# A nanobody against S-adenosylmethionine decarboxylase proenzyme

Target, S-adenosylmethionine decarboxylase proenzyme from Aquificota: MAKTLGVHIVADFYGCDSEILKSADKMAEVFEGAVKHANLNKLSSYYHQFEPFGATGVVVISESHLSFHTWPEHGYVAIDVYTCGDHENAFKAFDYIVEKLKPEKIEKEVHFRGVVNEEEEVTFCASVG

Starting nanobody, numbered sequentially like the target: QVQLVESGGGLVQPRGSLRLSCAASGFTYPIYSMSWYRQAPGKEREMVSTIYLRSGDTNYSDSVKGRFTISRDNAKNTVYLHMNSLKPEDTAVYYCNANTALDDPWGQGTQVTVSS

Backbone model:
């Protein structure tokens, strides 16, 4: 398969605890933790607390970004994890968020972005771009 | 389609050991991580251990830390769960799961029964 520069995980989480999703501070704790857990290099972040509840946020990393937007009334959060660094780290960050939010159902898509003129053999373990 | 085949389950005495295997085939994208989950009767499926296949980094649930070891053999496209110091509460169907670009396939499961 062709070599790619980045991996972008986009996901819908259903059945999350609405009390977590209502709070920008609690969501920030999750996303800041994911960045640390996955050895990503944070540059900055912004979290907005909606009234009466709900949050949206982004963490800018040297390798791209993570973001979320919550719908606490539906137990739903939209998230994305994008990295151009070690692709495995996107999955580490994603797995951390899953552990902390404990969704009942996940719909996930993975996009490889930035195809370059190199060919890589498809193997059991991922290559680093 | 990614296919995951678990093996190695069985009946074992308390404090015994068992090794589960999960062999992967049919993948058209790299597998980034593989995990073991388990489900006891009447309980929800729970994560046991995860391994990230490139780095070899691992995670364990608190209930199995120090007793179970996840490992990989990338040449054989296989992940193992070495279970030591087994307890009756480890009795469950153990499932292998892979994290890929397209889907998160599951194996059919293998029964582990620790006699009481």
């Amino acid at each position: 398969m062709a070599k790619t520069l980045g991996v972008h995980i986009v996901a819908d989480f259903y059945g999350c605890d609405s009390e977590i999703l209502k709070s920008a501070d609690k969501m920030a704790e999750v996303f800041e933790g994911a960045v640390k857990h996955a050895n990503l290099n944070k540059l900055s972040s912004y979290y907005h607390q909606f009234e009466p509840f709900g949050a949206t946020g982004v963490v800018v990393i040297s390798e791209s970004h993570l973001s979320f937007h919550t719908w606490p009334e539906h137990g739903y959060v939209a998230i994305d994890v994008y990295t151009c660094g070690d692709h495995e780290n996107a999955f580490k960050a994603f797995d951390y968020i899953v552990e902390k939010l404990k969704p009942e159902k996940i719909e996930k898509e993975v996009h490889f972005r930035g195809v370059v003129n190199e060919e890589e053999e498809v193997t059991f373990c991922a290559s680093v771009g | 389609q990614v296919q995951l085949v678990e093996s190695g389950g069985g009946l074992v005495q308390p404090r015994g050991s068992l090794r589960l295997s999960c062999a992967a085939s049919g993948f058209t994208y790299p597998i980034y991580s593989m995990s073991w989950y388990r489900q006891a009767p009447g309980k929800e499926r729970e994560m046991v251990s995860t391994i990230y296949l490139r780095s070899g980094d691992t995670n364990y649930s608190d209930s199995v830390k120090g007793r179970f070891t996840i490992s990989r053999d990338n040449a054989k496209n296989t992940v193992y769960l070495h279970m030591n110091s087994l307890k009756p509460e480890d009795t469950a169907v153990y499932y292998c799961n892979a994290n890929t670009a397209l889907d998160d396939p599951w194996g059919q499961g293998t029964q582990v029964t620790v006699s009481s």

All structures and binding effects here were computed, not measured.

## CDR1 and CDR2 at the target's Phe91 helix

Round 1 made Y32D in CDR1, where the binder's Tyr32 packed on target His87, Phe91 and Phe112. The predicted outcome was a large loss of affinity, so the starting design remained the parent, the best design so far. No reliable pose emerged. A small, charged aspartate was probably a poor partner for these rings.

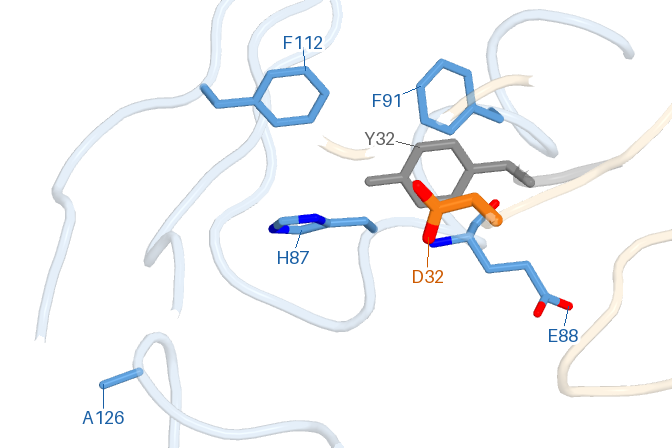
Y32D near target His87, Phe91 and Phe112, with the old side chain gray, the new one orange and target residues blue. In every panel, a dashed line is a polar contact in that particular model; a bond that most other predictions lack is treated as absent in the text.

Round 2 tried I31P+Y52Q. Binder Ile31 only grazed target Ala126, while Tyr52 in CDR2 lay against target Glu88 and Lys92 and hydrogen-bonded to Asp95. Calculations indicated that the pair strongly disfavored complex formation, and the placement became uncertain. Either the lost ring or a proline constraining CDR1 could have been responsible.

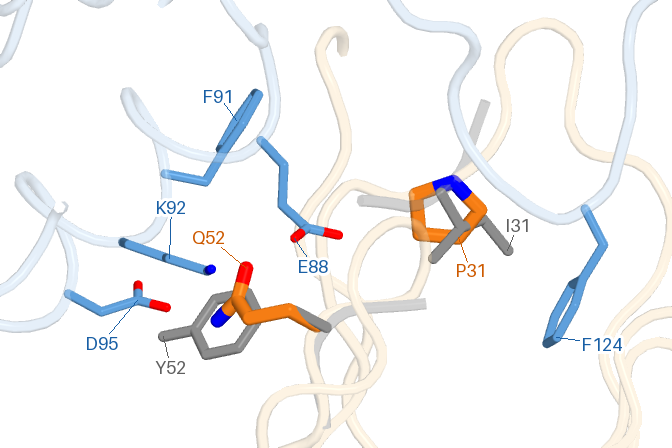
I31P+Y52Q laid onto the parent's pose, near target Glu88, Lys92, Asp95 and Phe124.

Round 3 changed that tyrosine alone, with Y52V. Swapped into the parent, valine severely impaired predicted binding and left no dependable pose. It presumably lacked the reach for target Asp95, and it had no hydroxyl to offer.

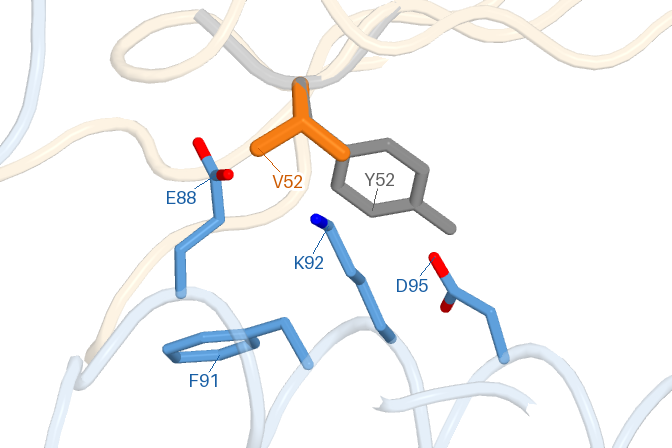
Y52V laid onto the parent's pose, near target Glu88, Lys92 and Asp95.

Round 4 combined P30S+Y52G+T100L. Besides Tyr52, this replaced binder Pro30, which rested on target Met1, and Thr100, which brushed target Phe91 and Val110. Predicted affinity went far down, and the complex could not be modelled with confidence. Removing the side chain at 52 was a plausible cause, though not an isolated one.

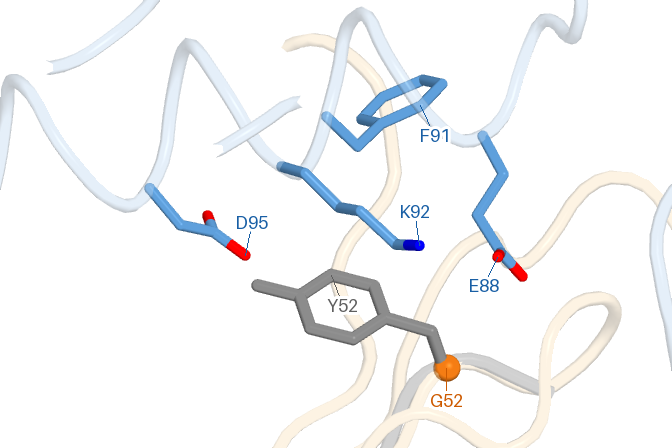
Y52G, from the triple substitution, laid onto the parent's pose near target Glu88, Lys92 and Asp95.

Round 5 tested Y52L, a larger aliphatic residue at the same contact with target Glu88, Lys92 and Asp95. Modelled binding was greatly weakened, again without a trustworthy pose. Hydrophobic bulk apparently could not replace a flat ring with a polar tip.

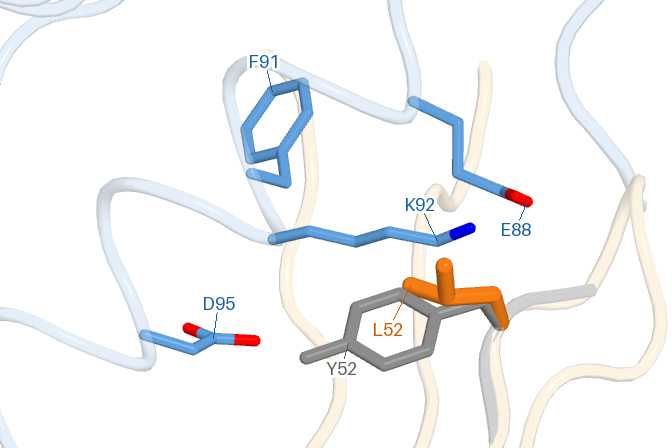
Y52L laid onto the parent's pose, near target Glu88, Lys92 and Asp95.

Round 6 made D57E. Binder Asp57 packed and formed a salt bridge with target Lys92, while sitting near the like-charged Glu88. The prediction was a loss of affinity, with no secure pose. Since the charge was preserved, side-chain length seemed to matter.

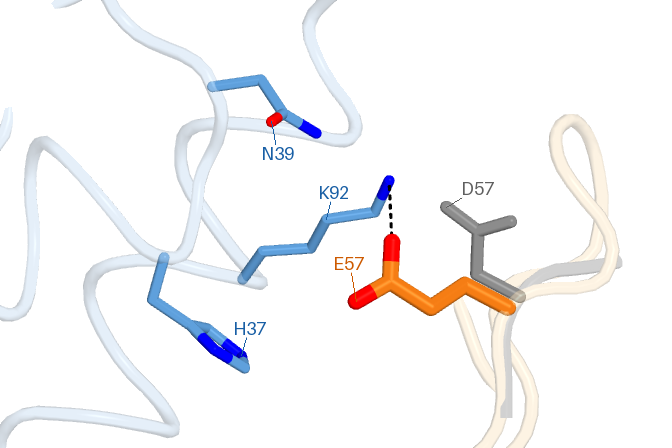
D57E near target His37, Asn39 and Lys92.

Round 7 tried P30S+Y52G+T100A, replacing the same residues as round 4, which faced target Met1, the helix and Val110. Calculations indicated that this set strongly disfavored the complex, and its geometry was unresolved. With both a small and a large residue at 100 faring badly, suspicion fell on the shared substitutions.

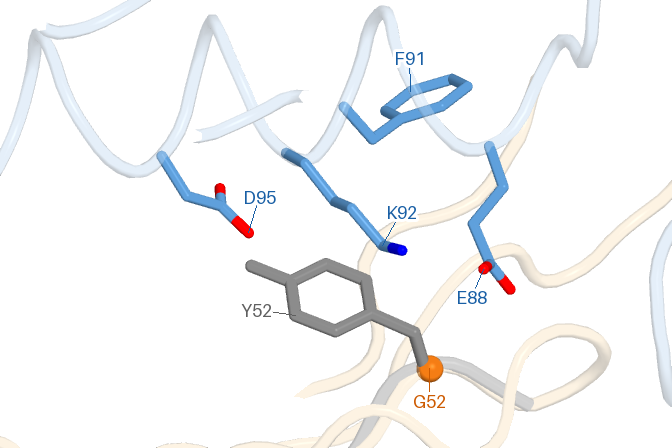
Y52G, from the alanine-containing variant, laid onto the parent's pose near target Glu88, Lys92 and Asp95.

Round 8 introduced T50R+R54K in CDR2. Binder Thr50 scarcely reached target Asp95, and Arg54 made a salt bridge to target Asp86 and a backbone hydrogen bond to Glu88. The pair boosted predicted binding and became the parent. Arg50 formed a salt bridge with Asp95, Lys54 kept both earlier interactions and packed on Asp86, and binder Ser55 gained a hydrogen bond to target Lys92. The new charge pair was the likeliest benefit, although neither substitution was tested alone.

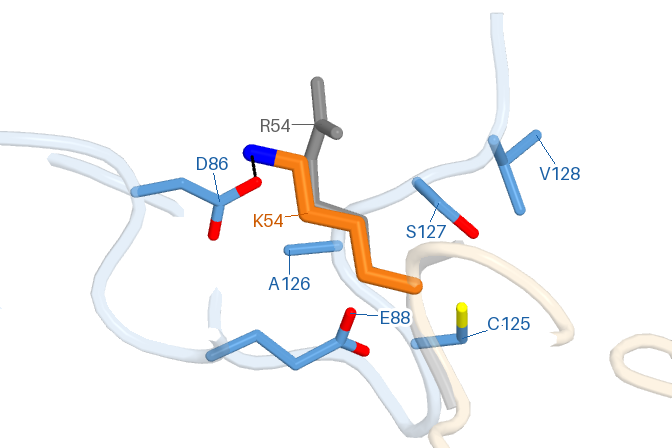
R54K, from the paired substitution, near target Asp86, Glu88 and Cys125 to Val128.

## CDR3 and CDR2 across the helix and strands

Round 9 made D104G in CDR3, where binder Asp104 formed a salt bridge with target Lys108. Predicted affinity went up, and the glycine was carried forward. It made no lasting contact itself, but binder Asn99 gained a backbone hydrogen bond to Lys108, Thr100 packed on target Phe94 and Tyr32 on target Glu88. Binder Ala101 left target Phe112. Added flexibility may have let the loop settle differently.

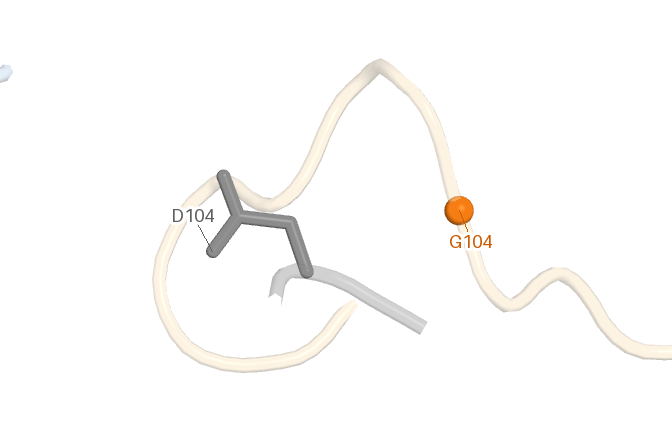
D104G with the old binder laid onto the new pose, and no target residue near enough to draw.

Round 10 tested L53R. Binder Leu53 packed on target Phe124 and made a backbone hydrogen bond to Glu88. Modelled binding improved, giving a new parent. Arg53 kept only the backbone bond, and the pose shifted: binder Tyr29 met target Val110, while Lys54 stopped packing on target Asp86. A positive charge might suit this acidic region, but the contacts did not explain the gain.

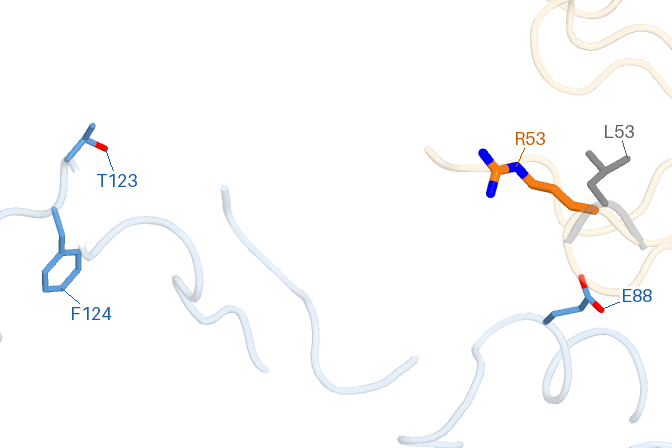
L53R near target Glu88, Thr123 and Phe124.

Round 11 combined R50T+K54S+D103V. Binder Arg50 by now bridged target Asp95 and Glu99, Lys54 bridged Asp86, and binder Asp103 packed on target Lys105 and Ile106, hydrogen-bonding to the latter's backbone. The predicted outcome was a large loss of affinity. Those salt bridges disappeared, Val103 found no steady partner, and the binder shifted, bringing CDR1 against target Ala2 and Thr4. Lost charge pairing probably contributed, though blame could not be apportioned.

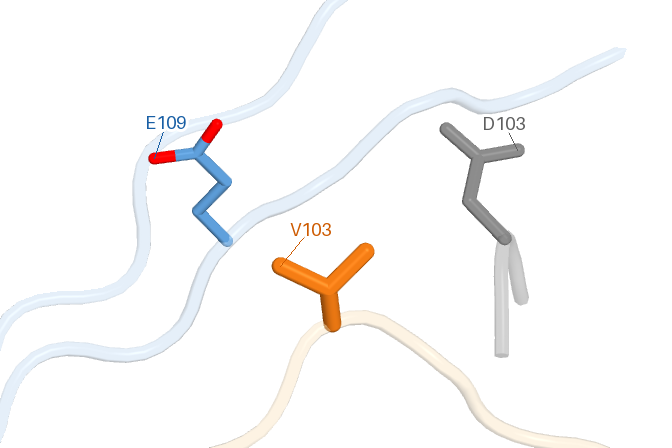
D103V, from the triple substitution, near target Glu109, with the old binder laid onto the new pose.

Round 12 made N99R+L102I+G104D. Binder Asn99 touched target Phe91 and made a backbone hydrogen bond to Lys108, Leu102 packed on target Ile106, and Gly104 had no stable contact. Calculations indicated that the set favored complex formation, and it became the parent. Arg99 lay on Phe91 and Phe94 and formed a salt bridge with target Asp95. Asp104 recovered its bridge to Lys108, while Ile102 had no steady partner. Framework residues Tyr37 and Met47 reached target Glu99, though binder Tyr29 lost its packing on target Val110 and Phe112. Arginine's long stem and charged tip plausibly suited aromatics beside an acid, but the credit belonged to the set.

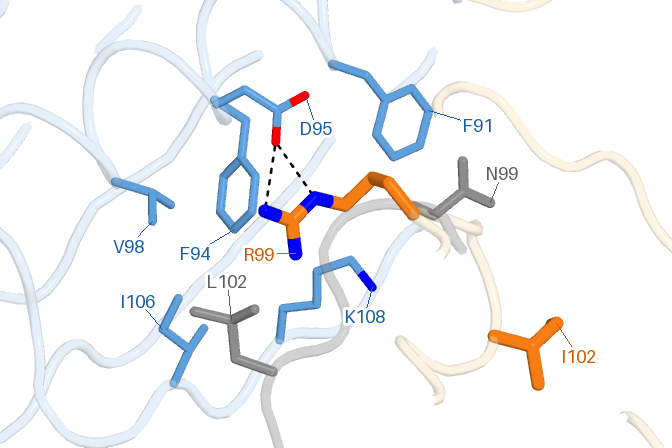
N99R+L102I near target Phe91, Phe94, Asp95, Val98, Ile106 and Lys108.

## Around the target's Glu88, Phe91 and Asp95

Round 13 tried Y32D+Y52K. Binder Tyr32 now packed only on target Phe91, and Tyr52 still spanned Glu88, Lys92 and Asp95. Swapped into the parent, the pair severely impaired predicted binding, and no credible pose remained. Any attraction between lysine and the nearby acids apparently could not offset losing both rings.

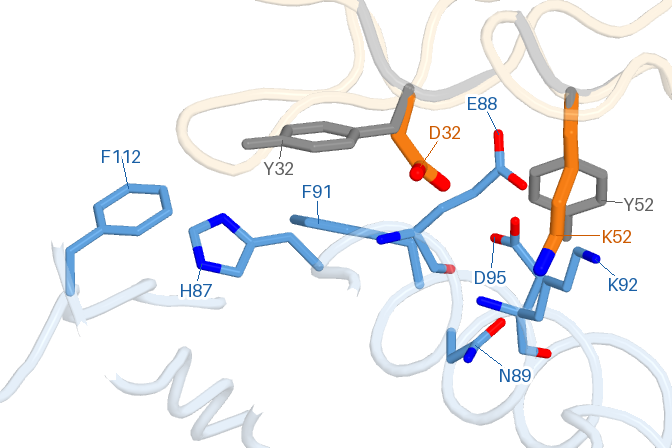
Y32D+Y52K laid onto the parent's pose, near target His87, Glu88, Phe91, Lys92 and Asp95.

Round 14 put Y32K alone at the contact with target Phe91. Predicted affinity fell steeply. Lys32 still packed on Phe91, so the contacts did not account for the drop. Together with Y32D, this suggested that the site preferred an aromatic ring to either charge.

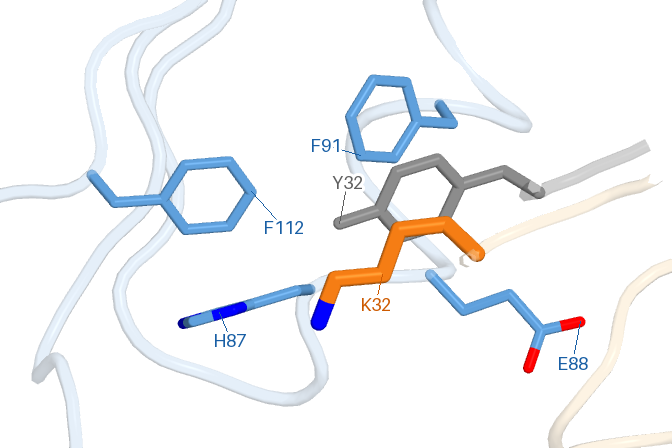
Y32K near target His87, Glu88, Phe91 and Phe112.

Round 15 made R50T+Y52V+R99N, replacing three binder residues that all engaged target Asp95. Modelled binding was greatly weakened, and the binder could not be placed reliably. This fitted a central role for Asp95, but Y52V alone had done comparable damage earlier, so the arginines' share was unknown.

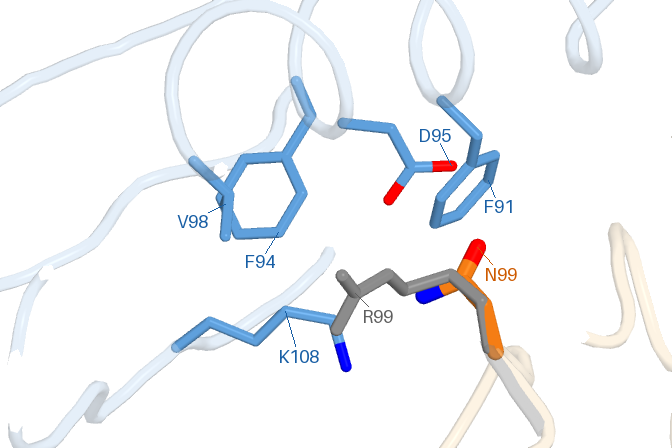
R99N, from the triple substitution, laid onto the parent's pose near target Phe91, Phe94, Asp95 and Lys108.

Round 16 combined S33A+Y52D+S55D. Binder Ser33 and Tyr52 hydrogen-bonded to target Asp95, and Ser55 to target Glu88. The prediction was a large loss of affinity, with no convincing pose. Removing hydroxyls while placing carboxylates beside the target's acids probably traded hydrogen bonds for repulsion.

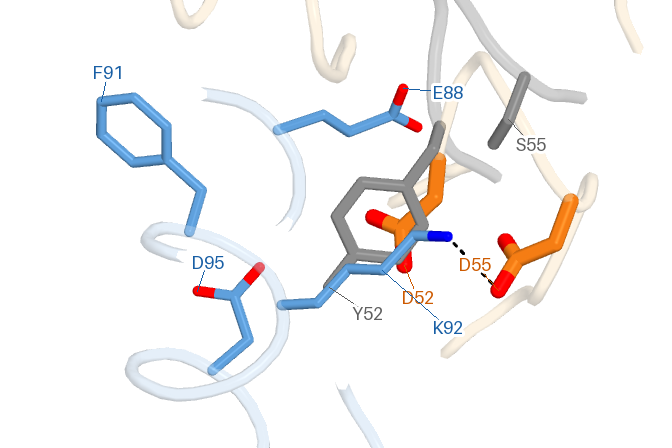
Y52D+S55D laid onto the parent's pose, near target Glu88, Lys92 and Asp95.

Round 17 tested S55R+A101I. Binder Ser55 held target Glu88 through backbone and side-chain hydrogen bonds, and Ala101 packed on target Val110 and Phe112. Calculations indicated that the pair disfavored complex formation. Ile101 kept the same partners, and Arg55 gained salt bridges to target Asp86 and Glu88 and a hydrogen bond to Asn89. However, it also approached the like-charged target Lys92, on which binder Asp57 no longer packed. That repulsion, or crowding by isoleucine, may have outweighed the new bonds.

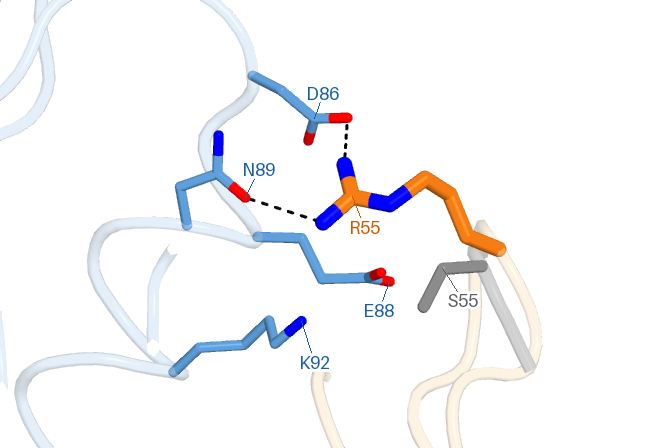
S55R, from the paired substitution, near target Asp86, Glu88, Asn89 and Lys92.

## What the target wants

The best design came from round 12 and was predicted to bind far better than the start, with a confidently modelled interface. It carried T50R, L53R, R54K, N99R and L102I, with position 104 back to aspartate.

Final nanobody: QVQLVESGGGLVQPRGSLRLSCAASGFTYPIYSMSWYRQAPGKEREMVSRIYRKSGDTNYSDSVKGRFTISRDNAKNTVYLHMNSLKPEDTAVYYCNARTAIDDPWGQGTQVTVSS

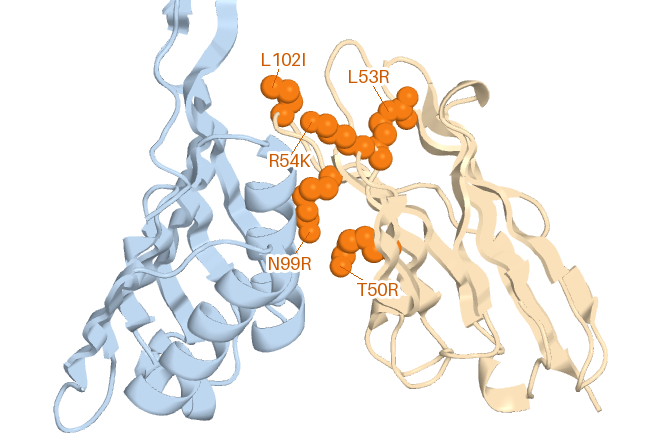
The final complex, with the target pale blue, the binder pale orange and side chains that differ from the start as orange spheres.

The predictions favored tyrosine at binder positions 32 and 52, the first against target Phe91 and the second across Glu88 and Lys92 with its hydroxyl on Asp95. They favored surrounding target Asp95 with hydrogen-bond donors and positive charge, from binder Ser33, Arg50 and Arg99, although the arginines arrived alongside other substitutions. Arg50 also paired with target Glu99, and Arg99 covered target Phe91 and Phe94.

At the edges, the preferred binder had arginine at 53, a basic residue at 54 for target Asp86, serine at 55 for Glu88, a short acid at 57 for Lys92, and alanine at 101 against Val110 and Phe112. Position 104 depended on context: glycine helped one parent, yet the best design used aspartate to reach target Lys108.

The predictions argued against replacing either tyrosine, lengthening Asp57, stripping the basic residues from CDR2, or adding acids beside the target's own. Extra salt bridges alone did not guarantee better predicted binding.